Student: The target is putative glutaredoxin.1 from Actinomycetes: MQGTVTMYSTTWCGYCRRLKSQMDREGIAYNEINIEQDPESAAFVEKVNNGNQTVPTVLITPHGGGEDVVMTNPSLMQVRQALAG

The starting binder is a nanobody: EVQLVESGGGLVQPGGSLRLSCAASRFTLRDLNTYWVRQAPGKGLEWVSEISARSGTTKYPDSVKGRFTISRDNAKNTLYLQMNSLRPEDTAVYYCAALDLLTETPDQRIFRMYRGQGTLVTVSS

The predicted pose of the binder on its target:
Amino acid sequence: MQGTVTMYSTTWCGYCRRLKSQMDREGIAYNEINIEQDPESAAFVEKVNNGNQTVPTVLITPHGGGEDVVMTNPSLMQVRQALAG
Amino acid sequence: EVQLVESGGGLVQPGGSLRLSCAASRFTLRDLNTYWVRQAPGKGLEWVSEISARSGTTKYPDSVKGRFTISRDNAKNTLYLQMNSLRPEDTAVYYCAALDLLTETPDQRIFRMYRGQGTLVTVSS
């Protein structure tokens, strides 16, 4: 039902700003990590994006022990569906 | 269903060593690329080692290279992380993880990430 949303982003990313605005309007809490300032997080993003630093990249960690979901360039609906389980 | 169980965490002084273990069931570790990842309070997941599925090739980020060693015992279906020369910034919950690709399009990749409950490593005087 609920979970933790972690969004990997950059300050200049338009899609990132749009997704954040959508999540804010829907009351979806998230942690944001700027990959320009964090080489280890940039490396994680590269691992899931075939060597590219594609943002936004979103990690969903469900409360209660479901499997995590990692999504690149997700829509708000995909984020909501992943949080629902 | 897939299960991963981490163990071996604890409190250790800077410069110390720990060996983490990850027992896998309901899938074979050799079939997926597997990782150790960690999460410090308030931060995202950071990978700290990788071992390739069939080839067994290992990779490390610069922050742990030379200090951490990932290994795999296929007969026991168990993944290990040897951590030496530990530093306070290594404090985190450590998870073993496997990524299973669900969807790939030119603009999007979606993975299921299997990981266990994690094991806490605290490096403190």

How does it sit?

Tutor: All structures and binding outcomes here are computed, not measured. Numbering is sequential along each chain. The binder's CDR3 runs alongside a target strand, with R109, F111 and M113 pairing backbones with target T72, V70 and D68. Nearby, binder W47 rests against target helix residues A43 and K47, while binder E50 and R115 form salt bridges with target K47 and D68, respectively.

Student: In the binder, E50W+R112K replaces the partner of target K47 and an arginine lying against target E67. Is predicted binding better, worse or the same?

Tutor: Worse. No reliable pose emerges. Losing the salt bridge may hurt, but the two substitutions cannot be separated.

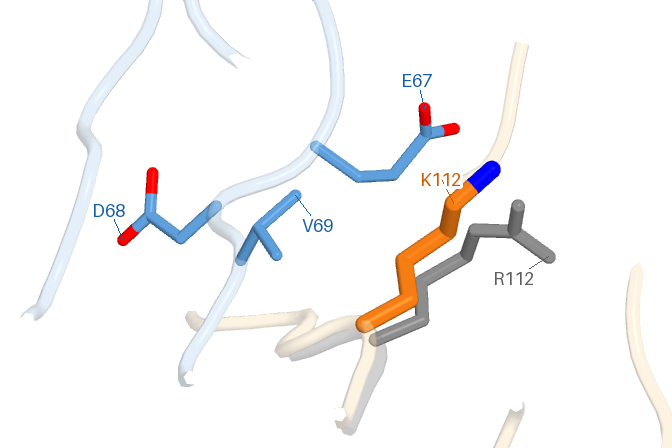
R112K is shown with the old side chain gray, the new one orange, and target E67, D68 and V69 blue. Here and below, any dashes link polar atoms that lie close in one sampled model; the text goes by what most predictions agree on, which may be fewer bonds.

Student: L99F+D107G changes residues that graze target V48 and target T72 and N73, respectively. How do the predictions rate it?

Tutor: Neutral, most likely, so the start remains the incumbent. The larger F99 settles against target V48, but binder L45 loses a backbone hydrogen bond to target Y8, perhaps offsetting that.

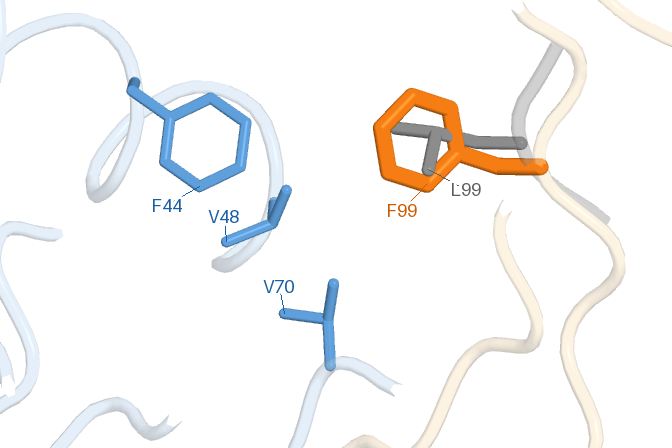
L99F is shown beside target F44, V48 and V70.

Student: F111H+M113L alters side chains touching target V48, V70 and D68. Does it tend to improve or spoil modelled binding?

Tutor: It spoils it badly, leaving no dependable pose. Changing two strand-pairing residues together may unsettle CDR3.

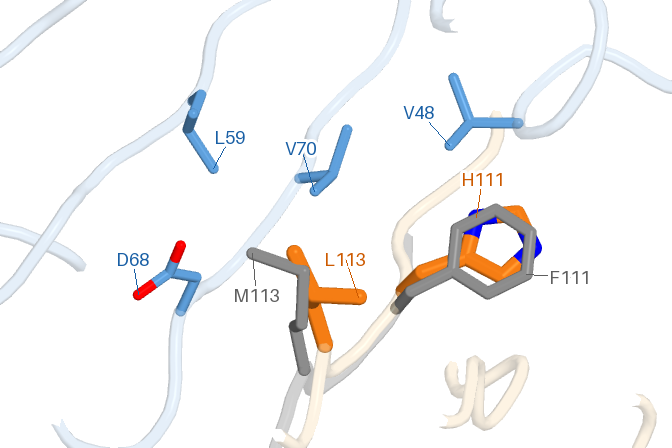
F111H+M113L is shown with target V48, L59, D68 and V70.

Student: In T34N+R112I, the threonine has no steady target contact and the arginine touches target E67. Is this variant expected to bind less or more avidly?

Tutor: More avidly, and it becomes the incumbent. I112 still touches target E67, N34 makes no lasting contact, and binder R109 gains a hydrogen bond to target N50. Beta-branched isoleucine may favor the strand shape, though neither substitution is isolated.

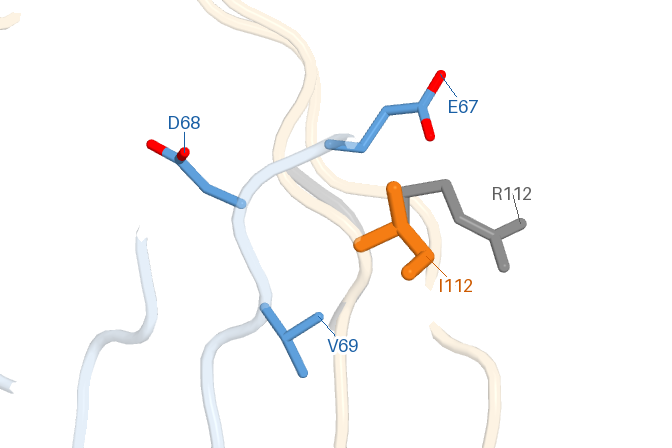
R112I is shown beside target E67, D68 and V69.

Student: T28N+R30N changes two CDR1 residues without stable target contacts. Is it predicted to be better, worse or the same?

Tutor: About the same, and it is not kept. Neither asparagine engages the target. Binder R109 loses its hydrogen bond to target N50, suggesting that bond matters little.

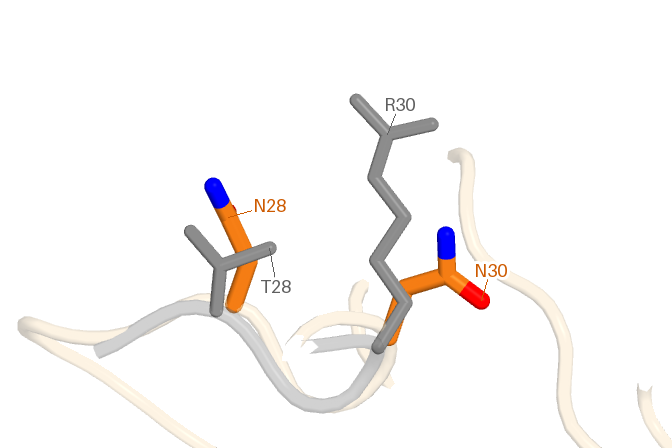
T28N+R30N is shown with no target residue near enough to draw.

Student: A53S+F111V changes an alanine lacking steady contact and the ring against target V48 and V70. How does it rate computationally?

Tutor: Very harmful, most likely. No trustworthy pose emerges, so contacts cannot explain it. Losing the ring's packing may be costly in this particular sequence.

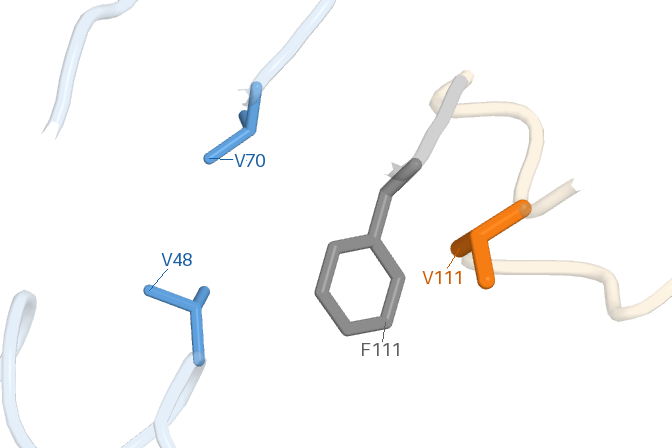
F111V is laid onto the earlier design's pose beside target V48 and V70.

Student: F111T+M113L+Y114L replaces residues touching target V48, V70, D68 and E67. Does it improve or spoil predicted binding?

Tutor: It spoils it severely, and the binder cannot be placed reliably. Three changes so close together may disturb the strand pairing.

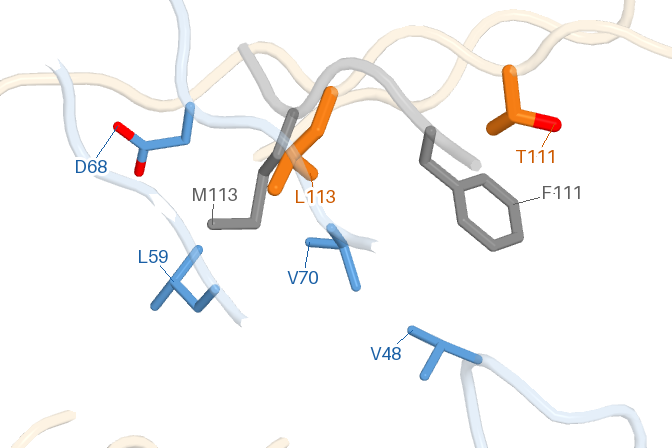
F111T+M113L is laid onto the earlier design's pose beside target V48, L59, D68 and V70.

Student: In L99D+I110L, the leucine brushes target V48 and the isoleucine rests on target M71. Should we expect less or more avid binding?

Tutor: Far less avid, in the model, with no settled pose. A charge near hydrophobic target V48 could be costly, as could reshaping the side chain against target M71.

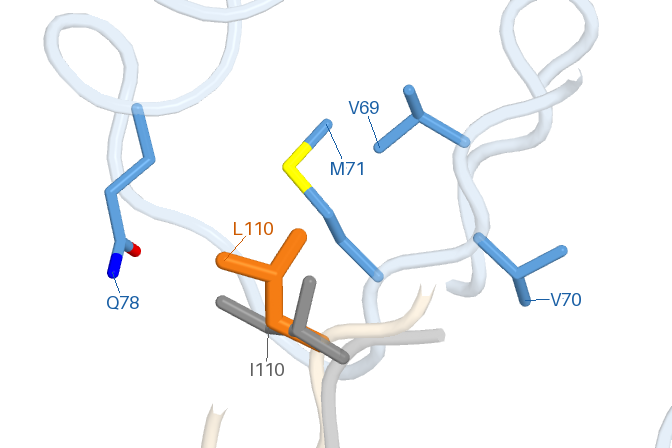
I110L is shown with target V69, V70, M71 and Q78.

Student: A53S+D107Y+F111H changes the noncontacting alanine, the aspartate grazing target T72 and N73, and the ring on target V48 and V70. Is the prediction better, worse or the same?

Tutor: About the same, so the incumbent stays. S53 and Y107 add no contacts. H111 touches target V48 and keeps only the backbone bond with target V70. Binder R109 gains packing against target N49 but loses a hydrogen bond each to target N50 and T72. Apparently phenylalanine is replaceable, which casts suspicion on M113L in F111H+M113L.

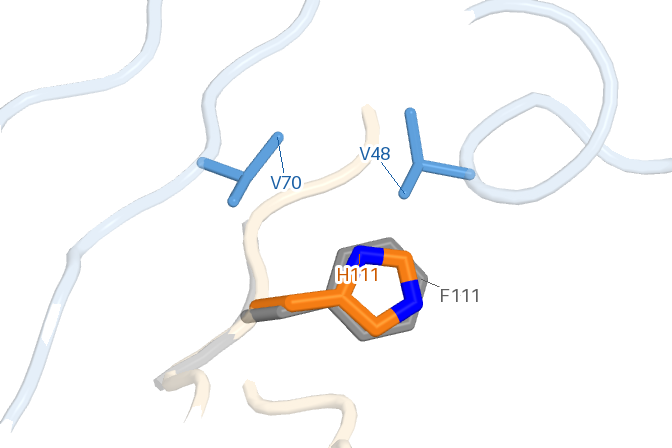
F111H is shown beside target V48 and V70.

Student: D100N+D107Y+F111V changes that same aspartate and ring, plus D100, which has no steady target contact. How do the predictions rate it?

Tutor: Strongly beneficial, most likely, and it becomes the incumbent. V111 keeps just the backbone bond to target V70, Y107 remains peripheral, and N100 has no lasting contact. Binder L99 now presses against target V48, and binder R109 gains packing on target N49 while losing its hydrogen bond to target N50. Binder K59 nears the like-charged target K47.

Valine suits strands, and shedding two negative charges may suit this acidic site. Yet A53S+F111V fares badly, so the credit belongs to the combination.

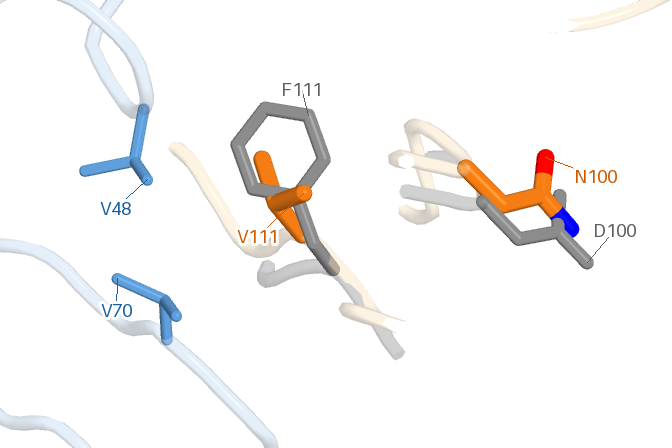
D100N+F111V is shown with target V48 and V70.

Student: Consider R109N+I112N+M113L. R109 hydrogen-bonds to target V48 and T72 and touches target N49 and N50. I112 contacts target E67 and V69, and M113 target F44 and D68. Does it improve or spoil modelled binding?

Tutor: It spoils it greatly, with no credible pose. Asparagine lacks arginine's reach and isoleucine's hydrophobic surface, and leucine may fit less well than flexible methionine.

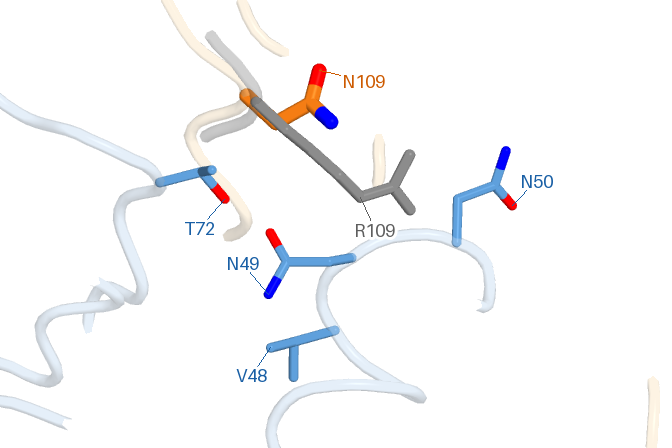
R109N is shown with target V48, N49, N50 and T72.

Student: R109H+I110V changes that arginine and the isoleucine on target M71. Is predicted binding less or more avid?

Tutor: Much less avid. V110 still meets target M71, and H109 keeps target N49 and the pairing with target T72. However, it loses target V48, N50 and the second T72 bond, while binder L99 loses its packing on target V48. Histidine is probably too short.

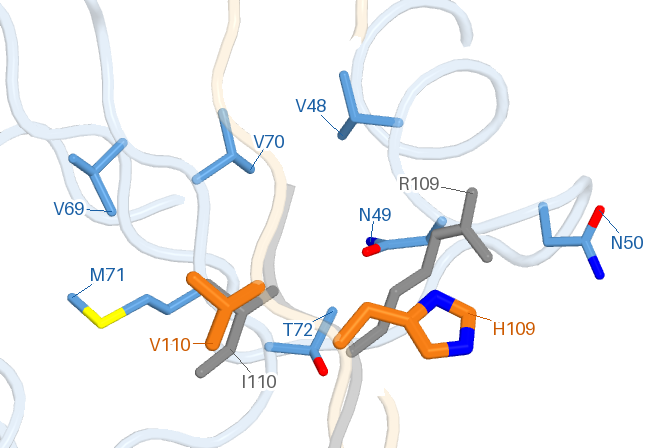
R109H+I110V is shown with target V48, N49, N50, M71 and T72.

Student: Y107S+Q108L+R109K replaces the peripheral tyrosine, that arginine, and a glutamine hydrogen-bonded to target Q78 and the target backbone at T72 and N73. Is computed binding better, worse or the same?

Tutor: Far worse. S107 grazes target T72, and L108 touches target Q78 without hydrogen bonding. K109 bonds to target V48, N50 and T72, and binder E104 to target N50, but packing on target N49 and V48 disappears. Losing glutamine's polar network plausibly contributes.

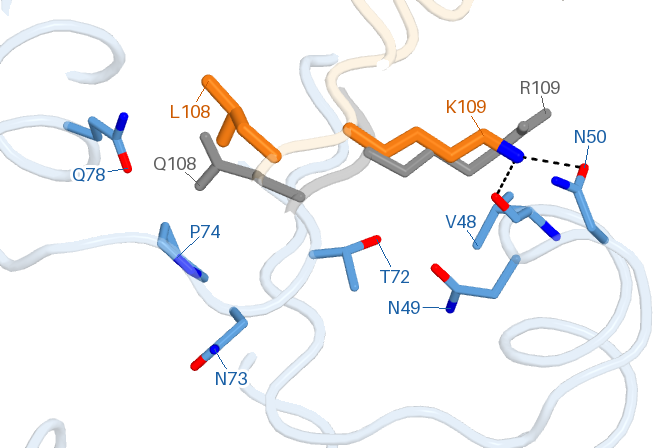
Q108L+R109K is shown with target V48, N50, T72, N73 and Q78.

Student: R109L+M113G changes the arginine reaching target V48 and the methionine against target F44 and D68. What is its predicted rating?

Tutor: Very harmful, most likely, and the pose is uncertain. Leucine's side chain cannot hydrogen-bond, while glycine removes packing and probably loosens the strand.

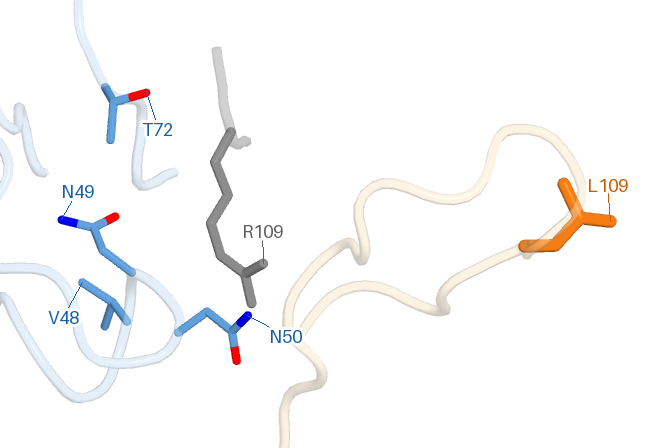
R109L is laid onto the earlier design's pose beside target V48, N49, N50 and T72.

Student: L99M+M113I+Y114H changes that methionine and the residues against target V48 and E67. Does it improve or spoil expected binding?

Tutor: It spoils it considerably. M99 and H114 keep those partners, while I113 retains target F44 and its backbone bond but shifts packing from target D68 to V70. Binder L45 loses target F44, and binder Q108 its bond to target N73. A subtle shift may be responsible, though the contacts hardly explain so large a drop.

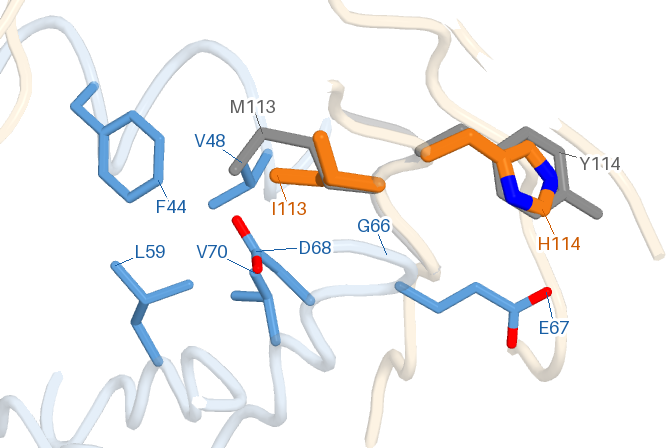
M113I+Y114H is shown with target F44, E67, D68 and V70.

Student: Y107N+Q108S+M113H changes the peripheral tyrosine, the glutamine bonding to target T72, N73 and Q78, and the methionine on target F44 and D68. Is modelled binding less or more avid?

Tutor: Far less avid, without a reliable pose. Serine may be too short for glutamine's bonds, and histidine too polar or rigid beside target F44.

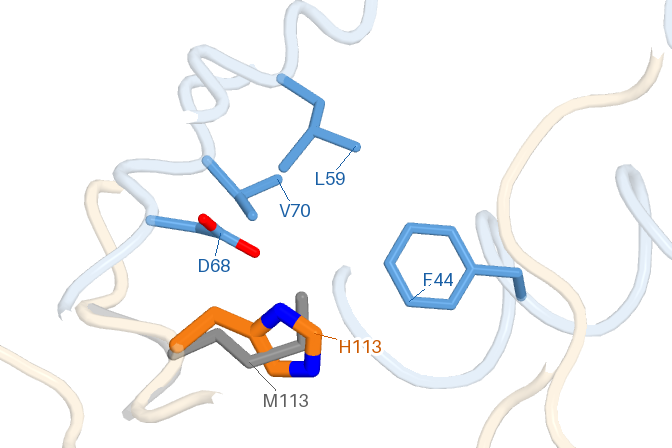
M113H is shown with target F44, L59, D68 and V70.

Student: Which design comes out best overall?

Tutor: The one carrying T34N+D100N+D107Y+F111V+R112I, predicted to bind far better than the start, with a confidently modelled interface: EVQLVESGGGLVQPGGSLRLSCAASRFTLRDLNNYWVRQAPGKGLEWVSEISARSGTTKYPDSVKGRFTISRDNAKNTLYLQMNSLRPEDTAVYYCAALNLLTETPYQRIVIMYRGQGTLVTVSS

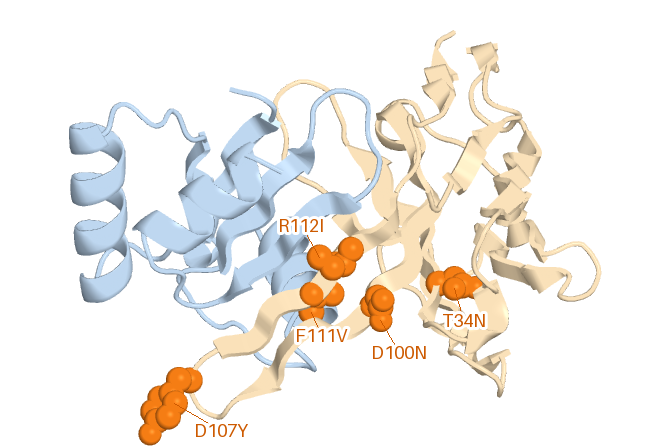
The final complex shows the target pale blue, the binder pale orange, and side chains differing from the start as orange spheres.

Student: What does this target want from a binder?

Tutor: The predictions favor a CDR3 strand whose positions 109, 111 and 113 pair with target T72, V70 and D68. They favor long polar side chains at one end: Q108 for target T72, N73 and Q78, and R109 for target V48 through N50. Hydrophobic packing comes from L99 on target V48, I110 on target M71, I112 on target E67 and V69, and unbranched M113 on target F44. Binder W47, Y114 and the salt bridges from E50 and R115 remain around this core.

Position 111 depends on context, with valine favored alongside N100 and Y107. The predictions disfavor replacing Q108, R109, I110 or M113, or putting a negative charge at 99, though each warning rests on variants with several substitutions.